# A minibinder for the CRISPR-associated protein Cas6/Cmx6

The starting design is an 88-residue minibinder that lays its β-strands and their connecting loops against the type I-MYXAN CRISPR-associated protein Cas6/Cmx6. All structures and binding outcomes described here are computed, and none comes from an experiment.

Target sequence: MRMYSPEWEAIKDFEHIAKFREIQFDLSGFELPQDHGYALFEALARHLPWLRELPEAGVHPVHGAPSGRNANLVINRRVKLVLRLPIERIAEAHALQGRSIDPGAGELLIGAVKEKPLTPFATLYAHFVDLGSIDEAAFIEAARRELEAMDIRAGLIPGKRRDMHTPNGVIGGFSLMLHDISLLQSLTVQERGLGLHRGYGCGIFVPHKSIKEVGGG

Starting binder: DFKEEIEKVIKELLKELGLEEGEYELGLLAYKYEDGAQAVIVIVWDPEGEILYSMIIIKTPDGEIKVDADLDPEDEKKLLKLAKKRVQ

The two are predicted to dock like this:
């Protein structure tokens, strides 16, 4: 097993079976709302209308520094716009380069683009997972059911309770860490996500440092 | 050991990119294939936990180094060059 495992062979050939990739853009401007998942999706969908018909397409939350003056995040040179898309849609998504979007606090310019593969990792994190419950016990039970339906074994650590505002009401959920997941299953989870609203930045898992790696590396 | 050599390569690359130790955190997972190939998966985070870079480095049974990274083409070439120099 140490010299051979099915997981190693699957990872070696992942690019031949991968269904999703990430497309990343530079993003420039001044600020955007901290609570931007809905408005960002709508702004992108005006340029890429097919996003509305593709619930598995993910729009990563945009990261920025709190302004300290209002409920906005300040854009710096490290801020990126990232979409996780079916491979057949990646070419069309390049059309965002050079476009302007307004996710609620003024226009932002979408700049240079690059594509990235998904990276398998044993610890994954999602900022916001919507499983239809703001009760932690029910949330964990629902997460476990979805993972079992995918035949995935992982440890679960729920995190911060979060809200997102939309015109139709408030979406509630939790952040979620998955740990001790096999590398092949980590790719499956990244492609599928958990729960609802991938377009608003929900249920999108990314590699996260484990507690064993906190001490300096 | 391949993992240890790749860790040194990554630290050297990050220094060339303007990042010193203490300005990032590394996660490395190393694997061996049945045919003798080896792979290292690398994630680089900033201190706030945001991903700065992700990379897969493979050494084939024949000793060829392959890289799949979220780096600019110039920096990916640097990674490949550094890895080849250190492990070949």
């Amino acid at each position: 097993m140490r010299m051979y495992s099915p997981e190693w062979e699957a990872i070696k050939d992942f690019e031949h079976i991968a269904k999703f990739r990430e497309i990343q853009f530079d993003l420039s401007g001044f600020e955007l709302p901290q609570d931007h998942g809905y408005a960002l999706f709508e702004a992108l969908a005006r340029h890429l209308p097919w996003l509305r018909e593709l619930p598995e397409a993910g729009v990563h939350p945009v990261h920025g520094a709190p302004s300290g003056r209002n409920a906005n995040l300040v854009i710096n040179r490290r801020v990126k716009l990232v979409l996780r898309l079916p491979i057949e849609r990646i070419a069309e998504a390049h059309a965002l380069q050079g476009r302007s979007i307004d996710p609620g606090a003024g226009e932002l310019l979408i700049g240079a683009v690059k594509e990235k593969p998904l990276t398998p990792f044993a610890t994954l994190y999602a900022h916001f997972v919507d499983l239809g419950s703001i009760d932690e016990a029910a949330f964990i039970e629902a997460a476990r059911r979805e993972l079992e339906a995918m035949d995935i074994r992982a440890g679960l650590i729920p995190g911060k309770r979060r809200d997102m505002h939309t015109p139709n009401g408030v979406i509630g959920g939790f952040s979620l860490m998955l740990h001790d997941i096999s590398l092949l299953q980590s790719l499956t989870v990244q492609e599928r996500g958990l729960g609802l609203h991938r377009g608003y930045g929900c249920g999108i898992f990314v590699p996260h440092k484990s507690i064993k790696e906190v001490g300096g590396g | 050991d391949f993992k240890e050599e790749i860790e040194k390569v990554i630290k050297e690359l990050l220094k060339e990119l303007g990042l010193e130790e203490g300005e990032y955190e590394l996660g490395l997972l190393a694997y061996k294939y049945e045919d003798g190939a080896q792979a290292v998966i690398v994630i680089v985070w900033d201190p706030e936990g945001e991903i700065l870079y992700s990379m897969i480095i493979i050494k084939t049974p024949d000793g060829e180094i392959k890289v799949d990274a979220d780096l600019d083409p110039e920096d990916e070439k640097k990674l490949l060059k550094l890895a080849k120099k250190r492990v070949q």

Residues belong to the binder unless assigned to the target. Leu29, Ile43, Trp45 and Ile51 cover a patch around target Phe121 and Pro207. Nearby, Ser54 hydrogen-bonds to target Thr119, and Glu50 rests against target His63. Tyr31, Tyr33 and Ala39 gather around Trp8 on a target helix. Glu25, Asp35 and Asp70 form salt bridges with target Lys209, Lys12 and Lys116, respectively.

## Glu25Ser/Tyr31Phe/Tyr33Asn

This variant is predicted to leave stability about unchanged, so the starting design remains the current lead. Ser25 gives up the salt bridge to target Lys209, Asn33 loses the packing on target Trp8 and Lys12, and Phe31 keeps the tyrosine's partners. The binder shifts, which may offset the losses.

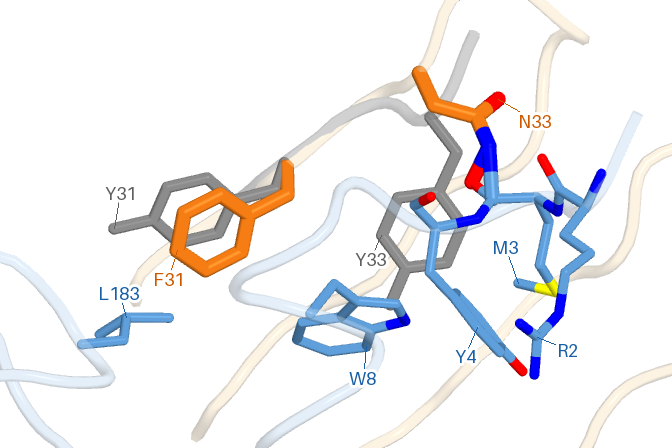
Tyr33Asn and Tyr31Phe near target Tyr4, Trp8 and Leu183, with the old binder overlaid on the new pose, old side chains gray, new ones orange and target residues blue. Dashes in these pictures mark polar contacts in a single prediction; the text follows the consensus of the predictions, so the two can differ.

## Leu26Phe/Ile41Trp

These mutations are predicted to destabilize the complex. Leu26 has no lasting target contact, while Ile41 grazes target Thr119, Pro120, Phe121 and Leu183. Tryptophan may be too large for that space, but the variant cannot be placed reliably, so the cause is uncertain.

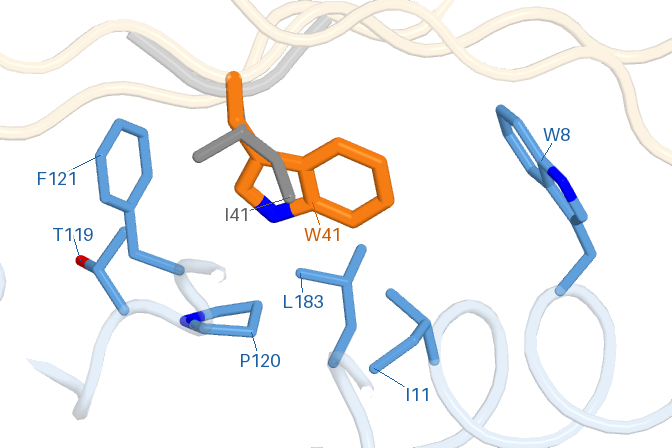
Ile41Trp, overlaid on the earlier pose, near target Pro120, Phe121 and Leu183.

## Tyr31Phe/Asp35Glu

Predicted stability stays much the same, and the pair is not kept. In a shifted pose, residue 31 trades target Trp8 and Leu183 for target Ile11, and the acid at 35 pairs with target Arg2 in place of Lys12. Similar contacts appear to substitute for one another.

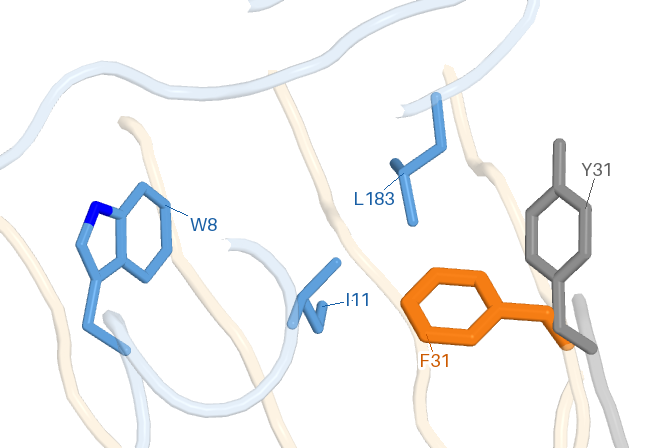
Tyr31Phe beside target Trp8, Ile11 and Leu183.

## Glu25Tyr/Ser54Phe

This pair is predicted to destabilize the complex severely, and it yields no dependable pose. Tyrosine cannot keep the salt bridge to target Lys209, nor phenylalanine the hydrogen bond to target Thr119. Since an earlier variant tolerates losing that bridge, crowding at strand position 54 is a plausible but unproven cause.

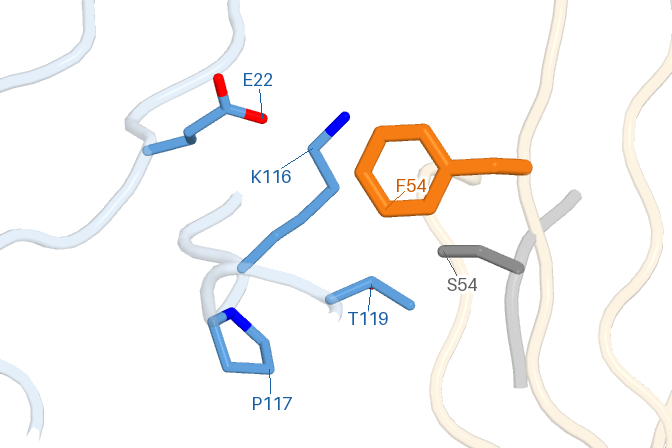
Ser54Phe near target Lys116, Pro117 and Thr119.

## Lys32Pro/Trp45Phe/Glu50Gln

Together these are predicted to stabilize the complex, and the variant becomes the current lead. Gln50 adds a hydrogen bond to target His63; its neutral amide can both donate and accept such bonds. Phe45 exchanges target Phe121 for Pro207, and Pro32 makes no persistent contact, though it may stiffen its loop. Ile56 and Ile58 gain packing on target Phe14, while Ser54 loses its hydrogen bond. No single mutation can be credited.

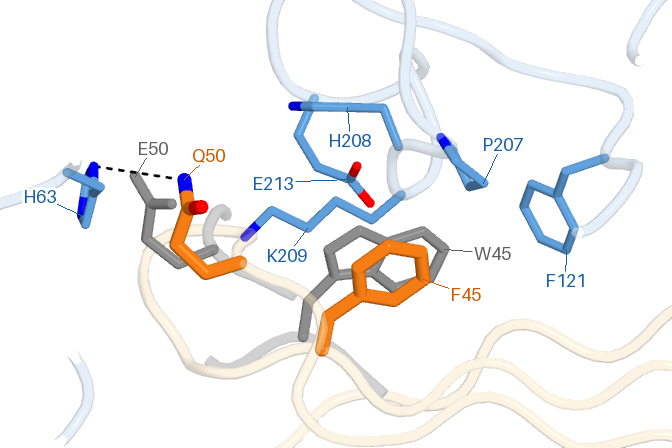
Trp45Phe and Glu50Gln with target His63, Phe121, Pro207 and His208.

## Leu29Lys/Lys66Ile

This combination is predicted to be roughly neutral and is set aside. Lys29 withdraws from target Phe121 and Leu183, and Ile66 from target Phe14. As the binder resettles, Ile41 packs against target Phe121 and Ala37 against target Trp8, perhaps in compensation.

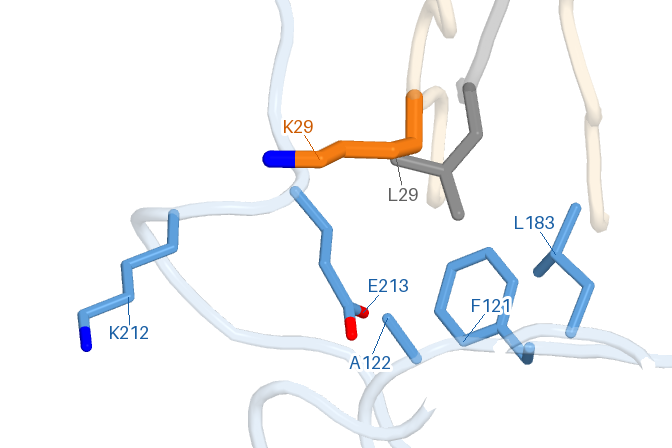
Leu29Lys near target Phe121, Ala122 and Leu183.

## Leu29Ile/Asp35Tyr/Leu52Val

A large destabilization is predicted for this variant. Ile29 keeps the leucine's partners, and residue 52 has little contact to lose. Tyr35 replaces the salt bridge to target Lys12 with packing on target Arg2 and Pro6. The binder moves, breaking the Gln50 hydrogen bond and parting Ile56 from target Phe14, so the cost may be spread across the interface.

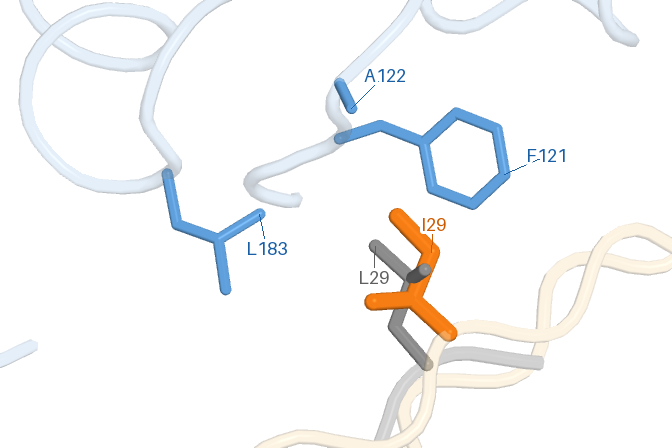
Leu29Ile beside target Phe121, Ala122 and Leu183.

## Phe45Trp/Asp68Arg

These mutations are predicted to stabilize the complex greatly, and both enter the current lead. The restored Trp45 regains target Phe121 and hydrogen-bonds to the backbone of target Pro207, which a phenyl ring, lacking the indole NH, cannot do. On the fourth strand, Arg68 keeps the aspartate's contact with target Phe14, reaches target Pro117 and hydrogen-bonds to target His16.

Ser54 also recovers its hydrogen bond, and Gln50 switches its own to the backbone of target Arg78. Either mutation, or both, may drive the gain.

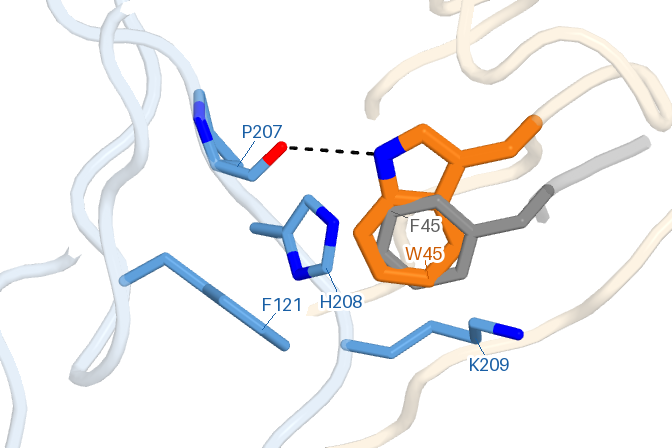
Phe45Trp with target Phe121, Pro207, His208 and Lys209.

## Pro32Val/Glu48Ile/Ile56Thr

The three are predicted to destabilize the complex sharply. Loop positions 32 and 48 have little or no target contact before or after. Ile56, however, lies against target Ile11, Phe14 and His16, and the smaller, more polar threonine loses them all. That lost packing is the likeliest explanation.

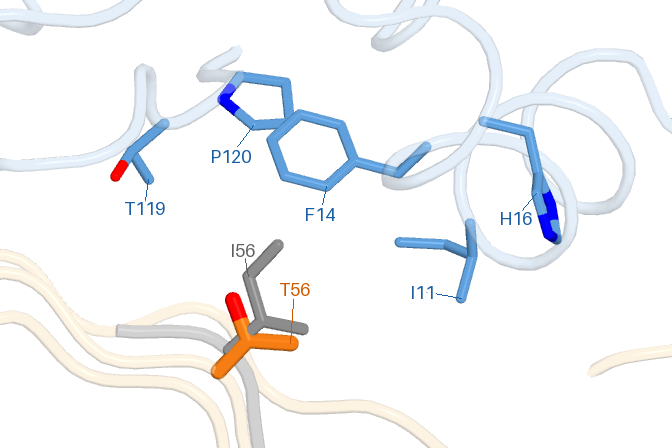
Ile56Thr near target Ile11, Phe14 and His16.

## Asp35Lys/Gln50Glu

This pair is predicted to destabilize the complex. Charge reversal at 35 removes the salt bridge to target Lys12. Glu50 still touches target His63 but loses the bond to the backbone of target Arg78, probably because a carboxylate cannot donate a hydrogen bond. The pose also changes, costing Glu25 its salt bridge.

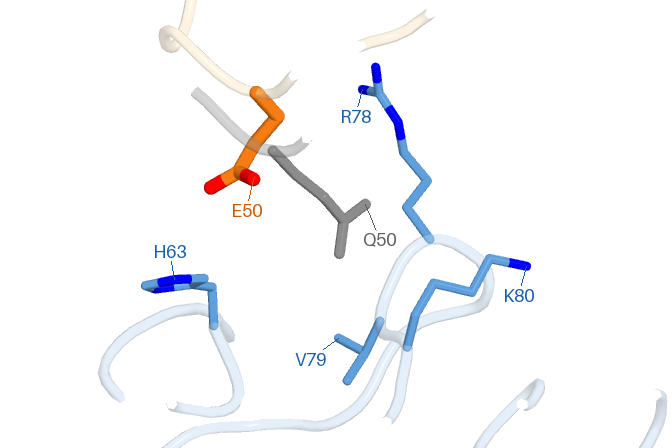
Gln50Glu beside target His63, Arg78 and Lys80.

## Tyr33Asn/Gln50Glu

The prediction here is a less stable complex. Tyr33 packs along the target helix and bonds to the backbone of target Trp8 and Lys12, whereas Asn33 holds no contact. Glu50 again loses its backbone bond. Asn33 is tolerated in an earlier variant, which points tentatively toward position 50.

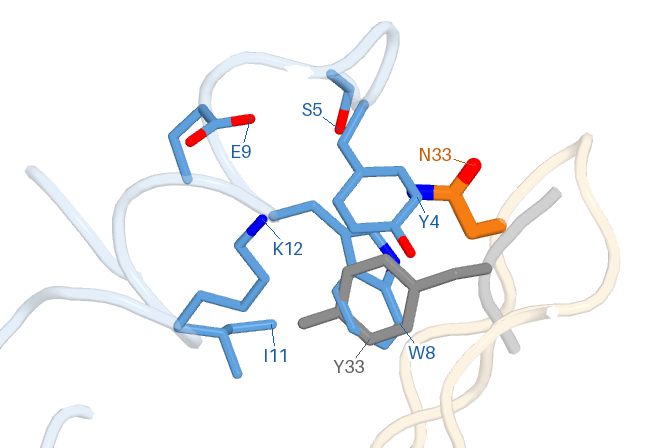
Tyr33Asn near target Trp8, Glu9 and Lys12.

## Leu26Lys/Leu29Pro/Ile51Lys

This variant is predicted to destabilize the complex heavily. Lys51 replaces nonpolar packing on target Pro207 with a positive charge near target Lys116, where repulsion is likely. Pro29 keeps target Phe121 but loses target Trp8, and its lack of a backbone NH may disturb the first strand. Position 26 has almost no contact to give up.

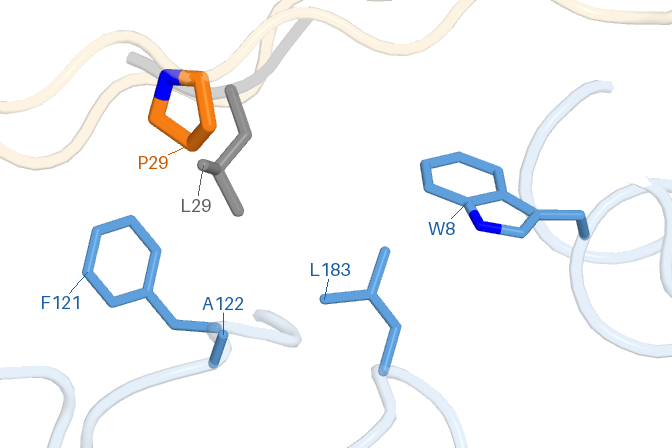
Leu29Pro with target Trp8, Phe121 and Leu183.

## Glu25Met/Arg68Met

The two methionines are predicted to destabilize the complex. Met25 loses the salt bridge to target Lys209. As the binder shifts, Met68 moves from target Phe14 and Pro117 to target Trp8 and Ile11, and the arginine's hydrogen bond disappears. A long side chain alone may not suffice at 68.

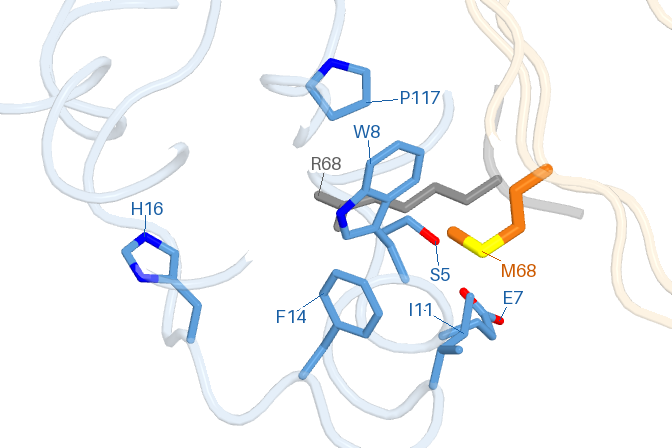
Arg68Met among target Trp8, Ile11, Phe14, His16 and Pro117.

## Leu29Arg/Glu34Asp/Trp45Tyr

Destabilization is predicted for this set. Tyr45 bonds to the backbone of target Pro207 and His208 but packs only against the latter, suggesting that hydrogen bonds do not replace the indole's broad surface. Arg29 also loses target Trp8, and the shorter Asp34 only brushes target Arg2.

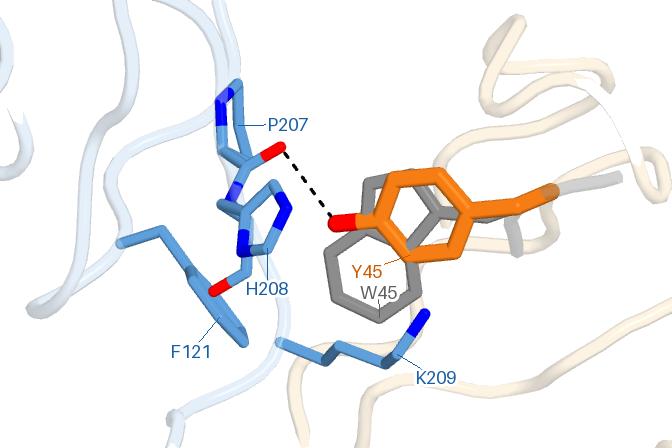
Trp45Tyr beside target Phe121, Pro207, His208 and Lys209.

## Tyr31Val/Tyr33Glu

This pair is predicted to stabilize the complex and is carried into the current lead. Val31 packs against target Trp8 and Ile11, while Glu33 makes only glancing contact. The tyrosines' hydrogen bonds and the Asp35 salt bridge are lost, but Glu34 now bonds to target Ser5, and both Glu34 and Ala37 settle against target Trp8. Smaller side chains may let the whole loop fit the helix better.

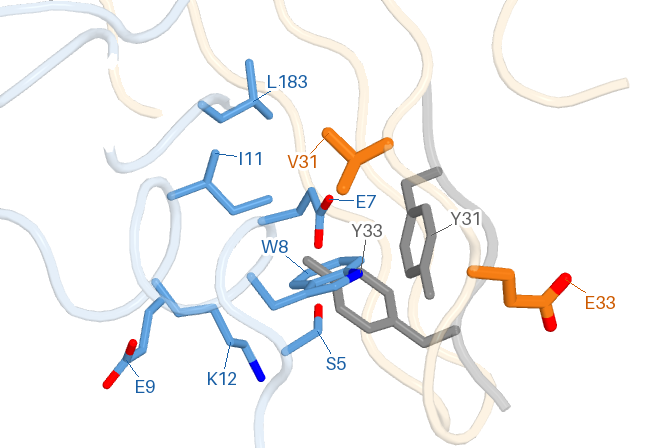
Tyr31Val and Tyr33Glu near target Ser5, Trp8, Ile11 and Lys12.

## Ile43Tyr/Gln50Trp

These aromatic residues are predicted to destabilize the complex strongly. Tyr43 gains a bond to the backbone of target Pro120 but loses target Pro207. Trp50 abandons target His63 and the glutamine's bonds to the backbone of target Arg78 and Lys80, landing on target Tyr125, Val206 and His208. The added bulk seems to push the binder into a poorer pose.

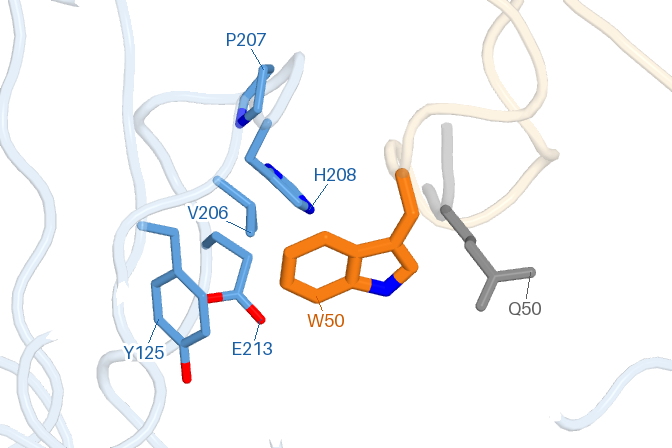
Gln50Trp, with the old binder overlaid on the new pose, near target Tyr125, Val206 and His208.

## Asp46Glu/Ile56Val

These conservative mutations are predicted to destabilize the complex. Either acid at 46 only skims target Arg78, but Val56, one carbon smaller, loses most of the contact with target Ile11. Arg68 also loses its packing on target Pro117 and its bond to target Thr119. As with threonine, shrinking residue 56 appears costly.

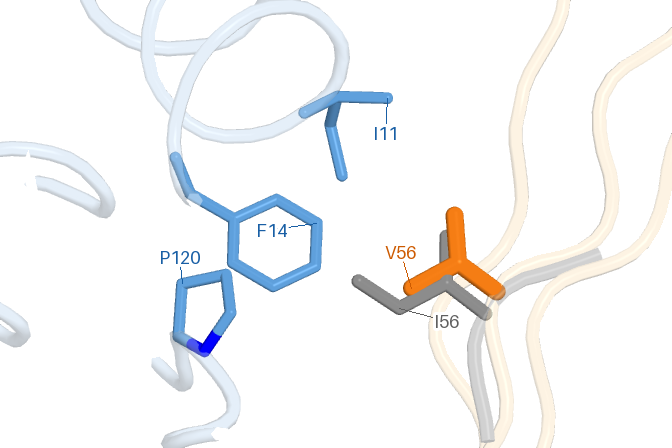
Ile56Val with target Ile11, Phe14 and Pro120.

## Trp45Arg/Gln50Glu

A much less stable complex is predicted for this pair. Arg45 preserves the bond to the backbone of target Pro207 but gives up packing on target Phe121, Pro207 and Lys209. Glu50 forfeits the glutamine's backbone bonds. Both losses probably contribute.

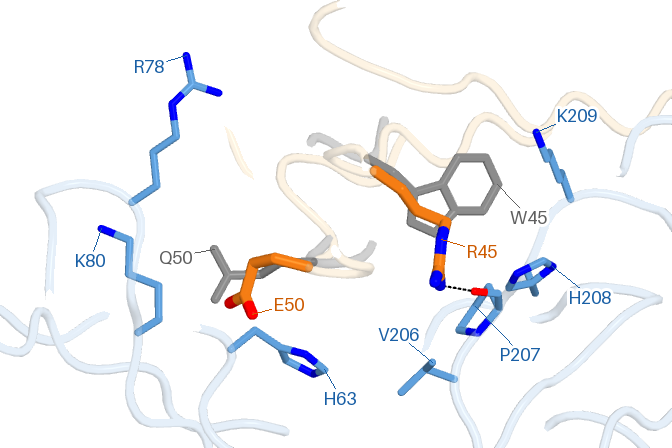
Trp45Arg and Gln50Glu near target His63, Arg78, Lys80, Pro207 and His208.

## The final design and the target's preferences

The best design overall carries Tyr31Val/Lys32Pro/Tyr33Glu/Glu50Gln/Asp68Arg. Its interface is modelled with confidence, and its complex is predicted to be far more stable than the starting one.

Final binder: DFKEEIEKVIKELLKELGLEEGEYELGLLAVPEEDGAQAVIVIVWDPEGQILYSMIIIKTPDGEIKVRADLDPEDEKKLLKLAKKRVQ

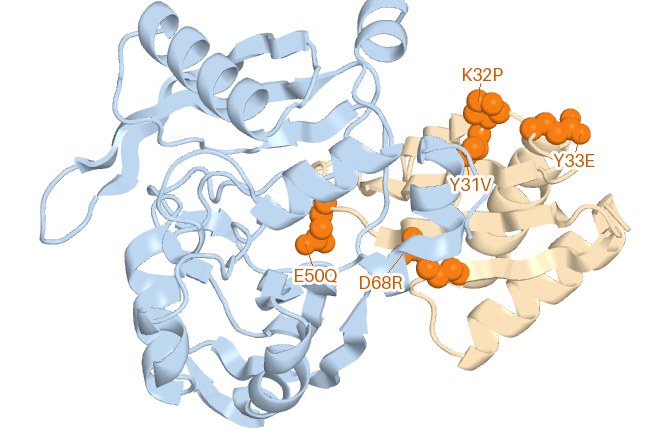
The final complex, with the target pale blue, the binder pale orange and side chains that differ from the start as orange spheres.

The predictions favor a nonpolar strand face over target Phe121 and Pro207, built from Ile41, Ile43 and Trp45 and extended by Ile51 in the adjoining loop. Tryptophan at 45 combines broad packing with a hydrogen bond. On the target helix, they favor a full-sized isoleucine at 56 against target Ile11, and compact residues such as Val31, Ala37 and Ala39 around target Trp8.

The preferred polar residues can donate hydrogen bonds: Gln50 faces the backbone of target Arg78 and Lys80, while small Ser54 and long Arg68 meet target Thr119. The salt bridges from positions 25 and 35 appear more dispensable.

Because the mutations come in groups, each positional preference is an inference. With that caution, the predictions argue against large aromatics at 41, 43, 50 and 54, an acid at 50, lysine at 51, proline at 29 and smaller side chains at 56.